# Mutating a minibinder against a DUF6968 protein

The target is a DUF6968 domain-containing protein from Alphaproteobacteria.

Target sequence: MIIAERILKLVSGEHAGATIPVRIHLPEKMADNWACSYEIGWPEGTRISSGFGVDSVQAMALALQKVGTELYMSQHHRDRSLAFEKPGQGYGFPVPKPLRDILIGDDATADGI

Starting binder sequence: MRVRLANGEYEVRAYDRNGRPIERLSPRLVNFLAQLANDPPVEPFRVDAPDEDSIREIRVDENGDTVFIFASGTVIVIRQIRRR

A model of the two together, with the target as the first chain:
């Protein structure tokens, strides 16, 4: 069950005009933990992974931070092709403190991340 | 050192810029790094990171371990022991 979605886009390169859905799923109880799955719909292939936590809050928080990290690690970000609205304004996903230096635009001006 | 997290058990080794072992790490830091090491992205990560507390590089080494290199020269190596 999808509980949140943000549509990004590619503005240049081979895949210019492509939309990149980022989807967060309802956290689910596993045998020993909680898992919050997410998808990043890259044109090269959809990335699916999860954040894991002792409860649903931690699982979701970690999933969001993994999403933010992966967006900034992507080649599409490095090529300045990836955008929420415009390139250079960030994507609205958190990263952990040791990665704050990579944030751009509105992501970089947010306190408390 | 070994840590059990919600997604499995991990061996964590950390070294300062001089190669000396670091015995104490932030639990929140270790937890996130282990989460990323569990299912690492395909592409290695490298940036210019001026803040010494910032991660400069993330890669998977020849042993399959996930390696995090900080601007300070700190290196954290994480190996997954159990998978879920």
């Amino acid at each position: 069950m999808i509980i949140a979605e943000r549509i990004l886009k590619l503005v240049s390169g081979e895949h210019a005009g492509a939309t990149i859905p980022v989807r967060i799923h309802l956290p689910e109880k596993m045998a020993d933990n909680w898992a919050c799955s997410y998808e990043i719909g890259w044109p090269e292939g959809t990335r699916i992974s999860s954040g894991f936590g002792v409860d649903s809050v931690q699982a979701m928080a970690l999933a969001l931070q993994k999403v933010g990290t992966e967006l900034y690690m992507s080649q599409h970000h490095r090529d300045r092709s990836l955008a929420f609205e415009k390139p250079g304004q960030g994507y609205g996903f958190p990263v952990p403190k040791p990665l704050r230096d990579i944030l751009i635009g509105d992501d970089a001006t947010a306190d408390g991340i | 050192m070994r840590v059990r997290l919600a997604n499995g058990e991990y061996e964590v080794r950390a070294y300062d810029r001089n190669g000396r072992p670091i015995e104490r790490l932030s639990p929140r830091l270790v937890n996130f790094l282990a989460q990323l090491a569990n299912d690492p992205p395909v592409e290695p990560f490298r940036v210019d990171a001026p803040d010494e507390d910032s991660i400069r590089e993330i890669r998977v080494d020849e042993n399959g371990d996930t390696v995090f290199i900080f601007a300070s020269g700190t290196v954290i190596v994480i190996r997954q022991i159990r998978r879920r």

All structures and binding outcomes here are computed predictions, not measurements.

1. Is L29Y/E43T favourable or unfavourable for binding? Unfavourable, as predicted. In the binder's helix, Y29 meets target P98 more fully than leucine does, but loop residue T43 loses glutamate's salt bridge to target R78 and hydrogen bond to the Q75 backbone. Either mutation could be responsible. The starting binder remains the working design.

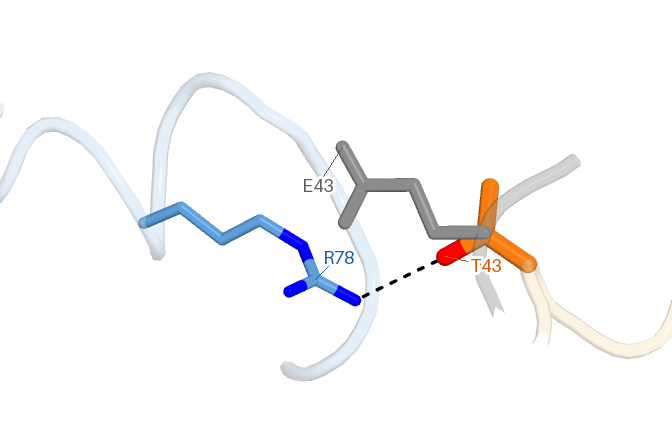
E43T near target R78, with the old binder laid onto the new pose, the old side chain gray, the new one orange and target residues blue. The close-ups each come from a single predicted structure, whose polar contacts are dashed; the description keeps to bonds found in a majority of the models.

2. Is Q35N bad news for binding? No, the prediction is neither good nor bad. The shorter amide at this helix position keeps the hydrogen bonds to target F52 and K66 and still lies against F52 and L62, which may explain the tolerance. The working design keeps Q35.

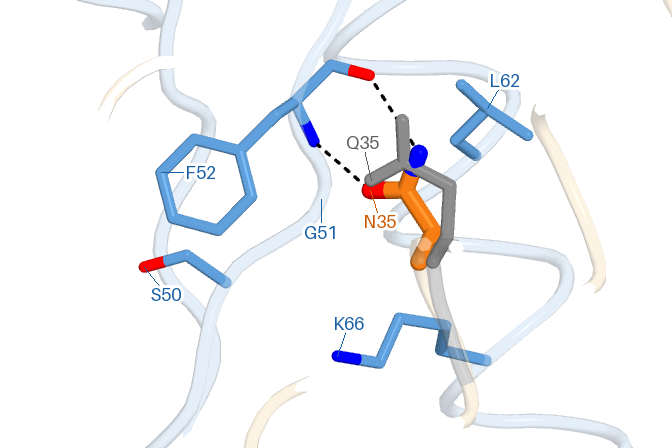
Q35N with target F52, L62 and K66.

3. Is the interaction likely to be reinforced by S54A? No, it is predicted to stay about the same. Alanine removes this loop residue's hydrogen bond to target D101, a bond that seems dispensable in this design. The mutation is not kept.

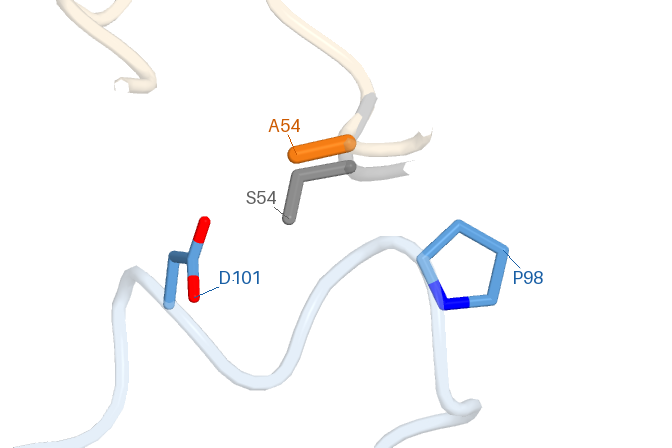
S54A with target P98 and D101.

4. If Q35R were made, would binding suffer? Yes, predicted binding would suffer greatly, and the mutant cannot be placed reliably on the target. Glutamine fits among target F52, L62 and K66; arginine is plausibly too long for that space and brings a positive charge near the lysine. Q35 stays.

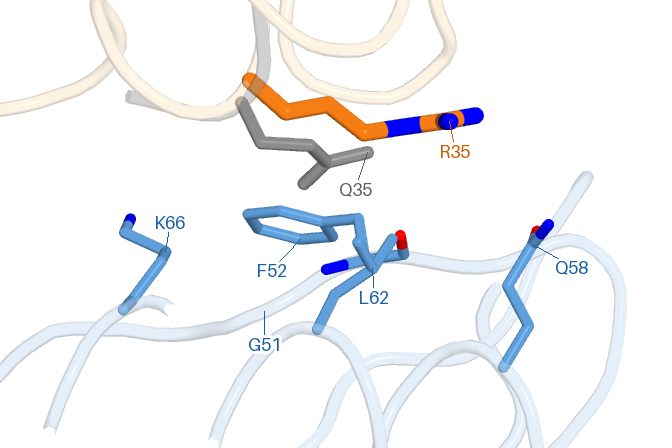
Q35R with target F52, Q58, L62 and K66.

5. Is N38Y/V47F an upgrade over the working design? Yes, it is a predicted upgrade. On the helix, Y38 rests against target F52, which asparagine only grazes. On the third strand, F47 keeps valine's contact with target I102 and also reaches D101. The larger rings probably fill space at the interface, though their contributions cannot be separated. Both are carried forward.

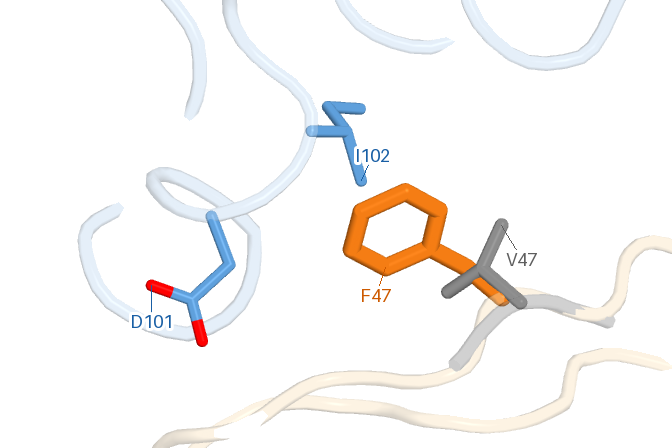
V47F with target D101 and I102.

6. Is R4S/D51S favourable or unfavourable? Favourable for predicted binding. Binder D51 holds a negative charge close to target D101; serine removes that charge and adds a hydrogen bond to D101 while preserving the backbone one. Binder position 4 makes no lasting target contact either way, so the loop change at 51 is the likelier cause, though it is not tested alone. Both join the working design.

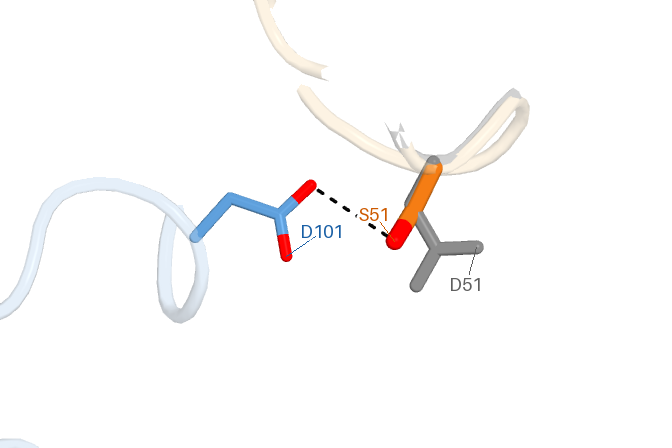
D51S with target D101.

7. Is E43L bad news for binding? No, the prediction is good news. In the working design, E43 hydrogen-bonds to the backbone of target Q75 but no longer pairs with R78. Leucine gives up that bond and only brushes target M73, so the contacts do not explain the gain. L43 is carried forward.

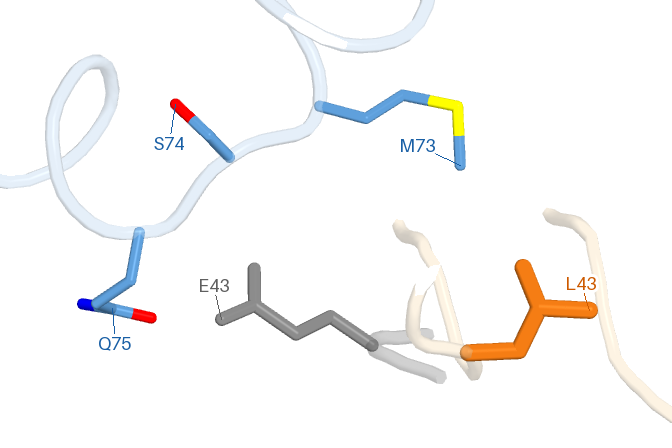
E43L with target M73, S74 and Q75.

8. Is the interaction likely to be reinforced by N31Y/Q35E? No, it is expected to be undermined. Binder Y31 hardly reaches target Q58, while E35 keeps glutamine's contacts and adds a salt bridge to target K66. Partly burying a charge beside target F52 and L62 may cost more than the bridge returns, but the tyrosine could also be at fault. Neither is kept.

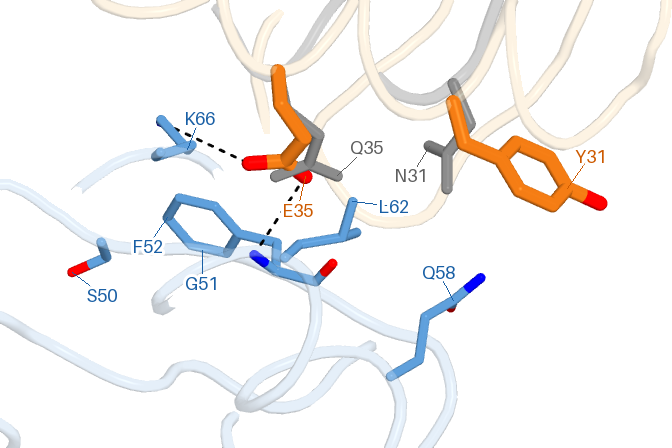
N31Y/Q35E with target F52, Q58, L62 and K66.

9. If L36Y/F47W were made, would binding suffer? Yes, modelled binding would suffer. Helix residue Y36 reaches target M73 as well as T69, and W47 retains phenylalanine's partners. However, binder P41 loses target M73, and binder S51 loses its backbone hydrogen bond to target D101. The extra bulk may displace neighbours, and the working design stands.

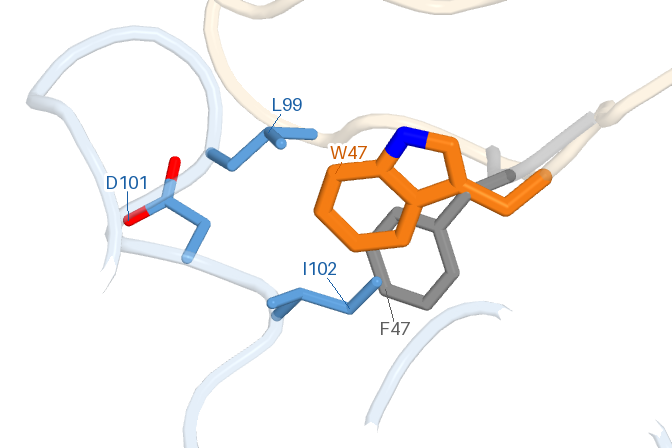
F47W with target L99, D101 and I102.

10. Is D53G/S54A an upgrade over the working design? No, it is a predicted downgrade. Binder A54 lacks serine's hydrogen bond to target D101, and binder F47 and P50 also lose touch with that aspartate. S54A alone looks neutral in mutant 3, so either glycine loosens the loop or serine matters more in the present design. Both mutations are dropped.

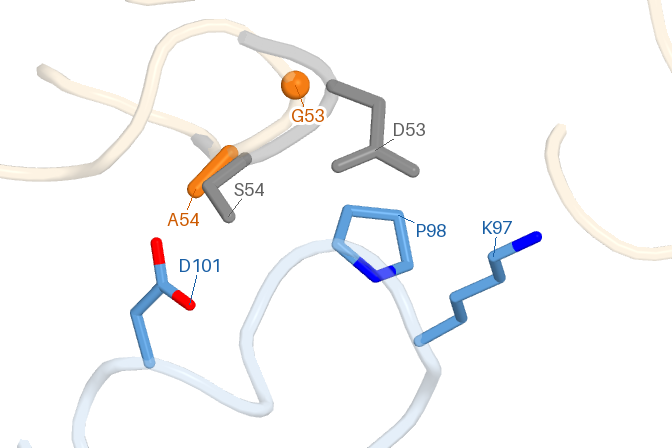
D53G/S54A with target K97, P98 and D101.

11. Is Q35N favourable or unfavourable in the present working design? Unfavourable, by prediction. Asparagine keeps both hydrogen bonds but no longer nestles against target F52, and binder F47 loses target D101. The shorter reach may now matter: a mutation tolerated in one background, as in mutant 2, need not be tolerated in another. Q35 stays.

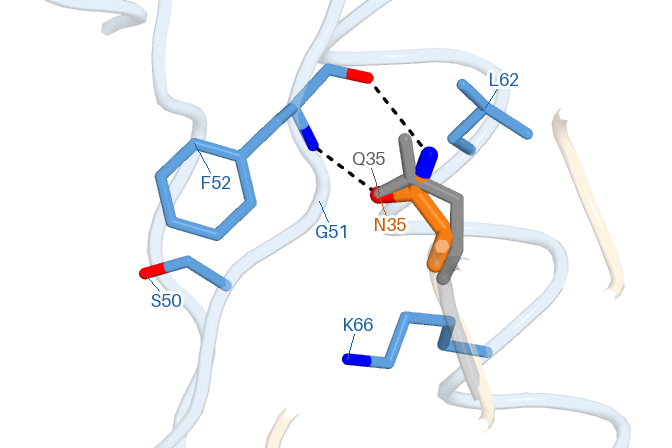
Q35N with target G51, F52, L62 and K66.

12. Is L36S bad news for binding? Yes, it is bad news for predicted binding. Leucine extends from the binder's helix to target T69, whereas the small, polar serine finds no stable partner. With no other contact changing, the lost nonpolar packing is the likely cause. L36 stays.

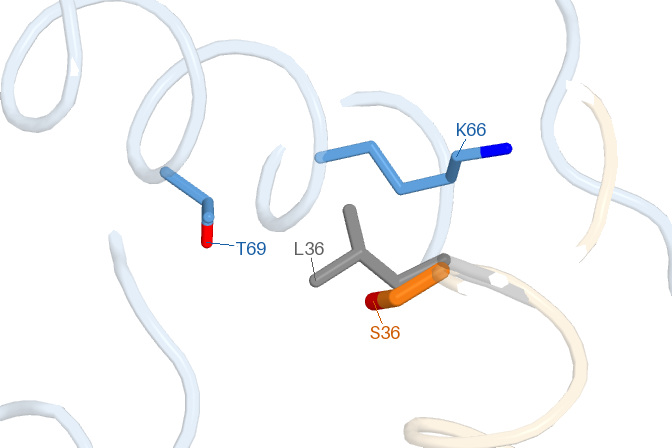
L36S with target K66 and T69.

13. Is the interaction likely to be reinforced by F47L/S54W? No, it is predicted to be severely undermined. Binder L47 keeps target I102 but loses D101. W54 spreads over target K97, P98 and D101 and still hydrogen-bonds to D101, yet binder S51 loses its side-chain bond there. Tryptophan may crowd the loop while leucine underfills its site. Neither is kept.

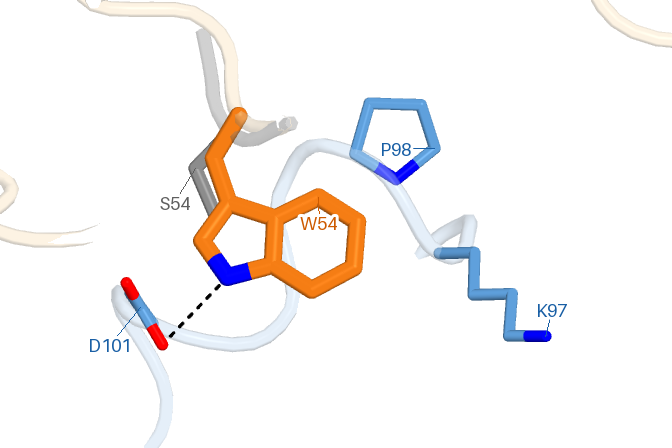
S54W with target K97, P98 and D101.

14. If P40V/S54A were made, would binding suffer? Yes, computed binding would suffer badly. Binder V40 loses proline's glancing contact with target R47, and A54 cannot hydrogen-bond through its side chain to target D101. The whole binder shifts, its A6 leaving target N33 and G53 and its Q35 leaving target L62. Proline's rigidity may help set the loop's shape, though this mutant does not isolate it. The working design is unchanged.

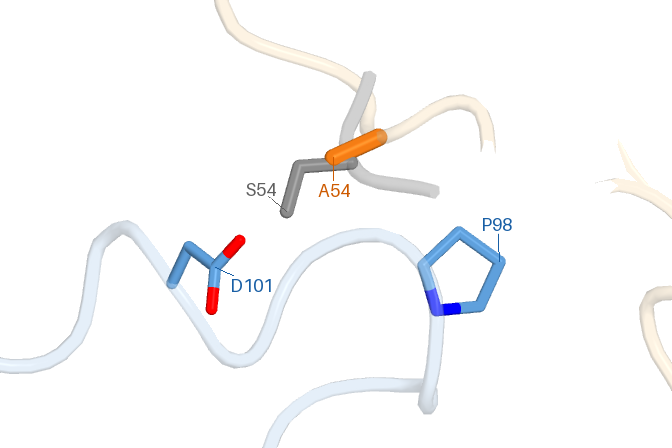
S54A beside target P98 and D101.

15. Is Q35N/P50K an upgrade over the working design? No, it is a downgrade in predicted binding. Binder N35 keeps glutamine's partners and K50 adds a backbone hydrogen bond to target D101. However, binder A6, N7 and F47 lose contact with target G53, F52 and D101, respectively. These scattered losses may outweigh the local gain. Both mutations are dropped.

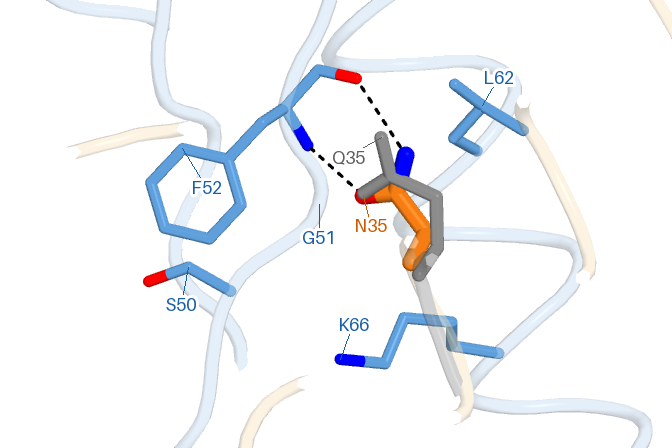
Q35N beside target F52, L62 and K66.

16. Is F32H/I55T favourable or unfavourable? Strongly unfavourable, as modelled. Helix residue H32 hydrogen-bonds to target Q65 and keeps P96, but gives up packing against Q65 and T69. Loop residue T55 retains the backbone bond to target P98 but no longer lies against its ring. Both sites become more polar where hydrophobic contact probably serves better. Neither mutation is kept.

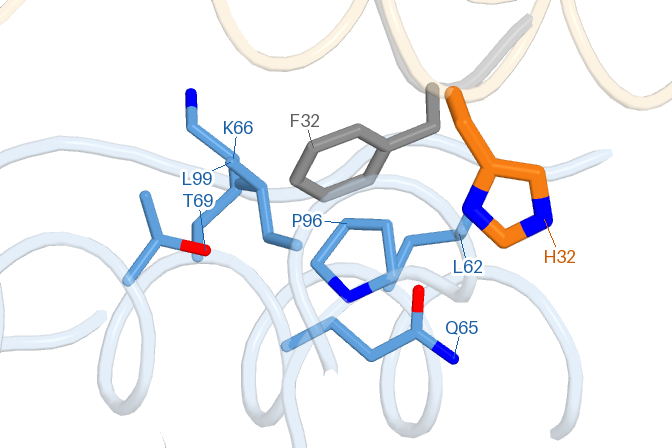
F32H with target Q65, T69 and P96.

17. Is L43Y/S51L bad news for binding? Yes, the prediction is very bad news. Binder Y43 settles against target M73, and L51 against target R100 and D101, but serine's side-chain hydrogen bond to D101 disappears. Binder F32, Q35 and F47 also lose contacts. Covering a carboxylate with leucine may be costly, although tyrosine could share the blame. The working design stands.

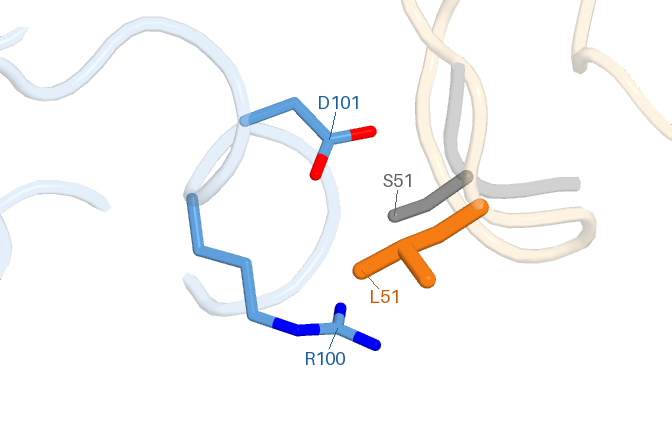
S51L with target R100 and D101.

18. Is the interaction likely to be reinforced by F32W/S54I? No, it is expected to be greatly weakened, and no dependable bound arrangement emerges. Tryptophan may overfill the space that binder F32 occupies among target Q65, T69 and P96, while isoleucine lacks the hydroxyl that binder S54 offers target D101. Neither is kept.

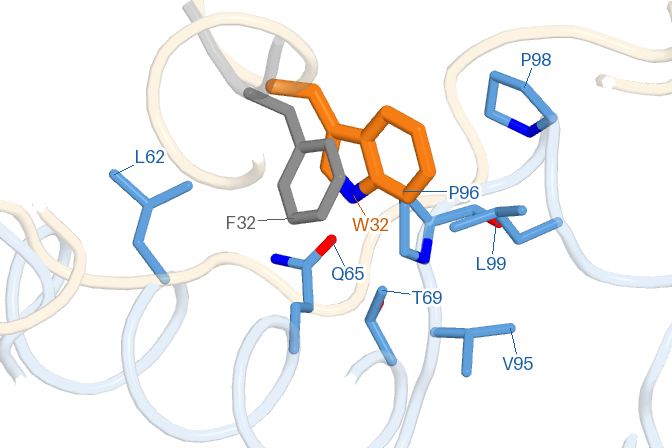
F32W, with the mutant laid onto the earlier design's pose, near target Q65, T69, P96 and L99.

19. If P41R/F45D were made, would binding suffer? Yes, predicted binding would suffer severely, leaving no trustworthy model of the complex. In the working design, P41 rests on target E70 and M73, and strand residue F45 also covers M73. Charged replacements probably suit that methionine surface poorly and might disturb the binder's fold. Both are dropped.

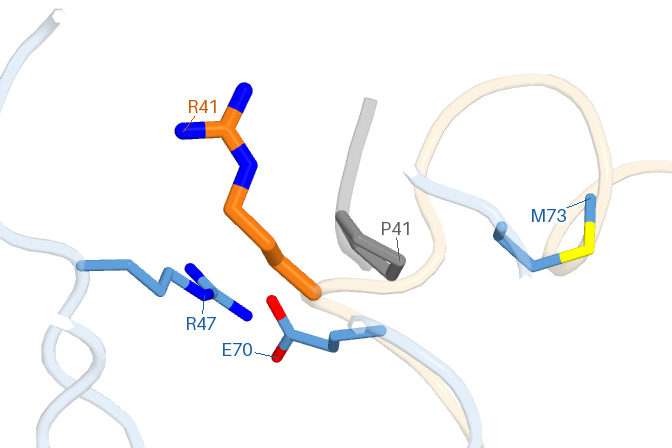
P41R with target R47, E70 and M73.

The best design carries R4S/N38Y/E43L/V47F/D51S. Its interface is modelled with confidence, and its predicted binding is far better than that of the starting binder.

Final sequence: MRVSLANGEYEVRAYDRNGRPIERLSPRLVNFLAQLAYDPPVLPFRFDAPSEDSIREIRVDENGDTVFIFASGTVIVIRQIRRR

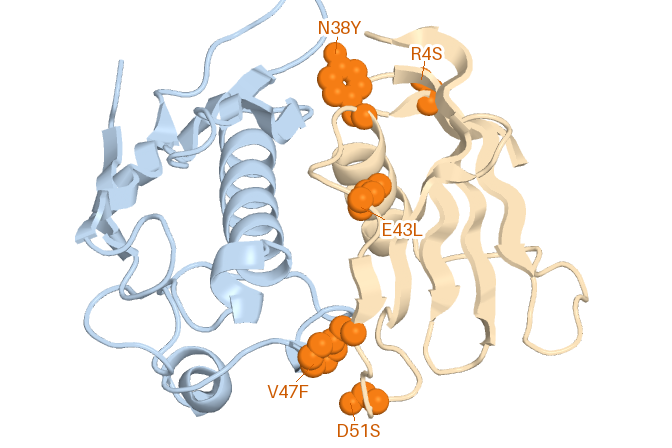
The final complex, with the target pale blue, the binder pale orange and side chains that differ from the start shown as orange spheres.

Along the binder's helix, the predictions favour F32 against target Q65, T69 and P96, leucine at 36 against target T69, and neutral glutamine at 35 among target F52, L62 and K66. Aromatic Y38 and F47, favoured as a pair, cover target F52 and D101/I102. Nonpolar binder P41, F45 and I58 surround target M73, while binder I55 lies on target P98 and L99. Binder D39 pairs with target R47 and binder A6 bonds to target N33, though neither position is tested.

Around target D101, the predictions favour small hydrogen-bond donors, serine at binder positions 51 and 54, and at position 43 they prefer leucine to glutamate. They argue against arginine at 35 and serine at 36. Judging from paired mutations only, they also discourage charges beside target M73, bulky residues at 51 or 54, tryptophan at 32 or 47, more polar residues at 32 and 55, and loss of the binder's loop prolines.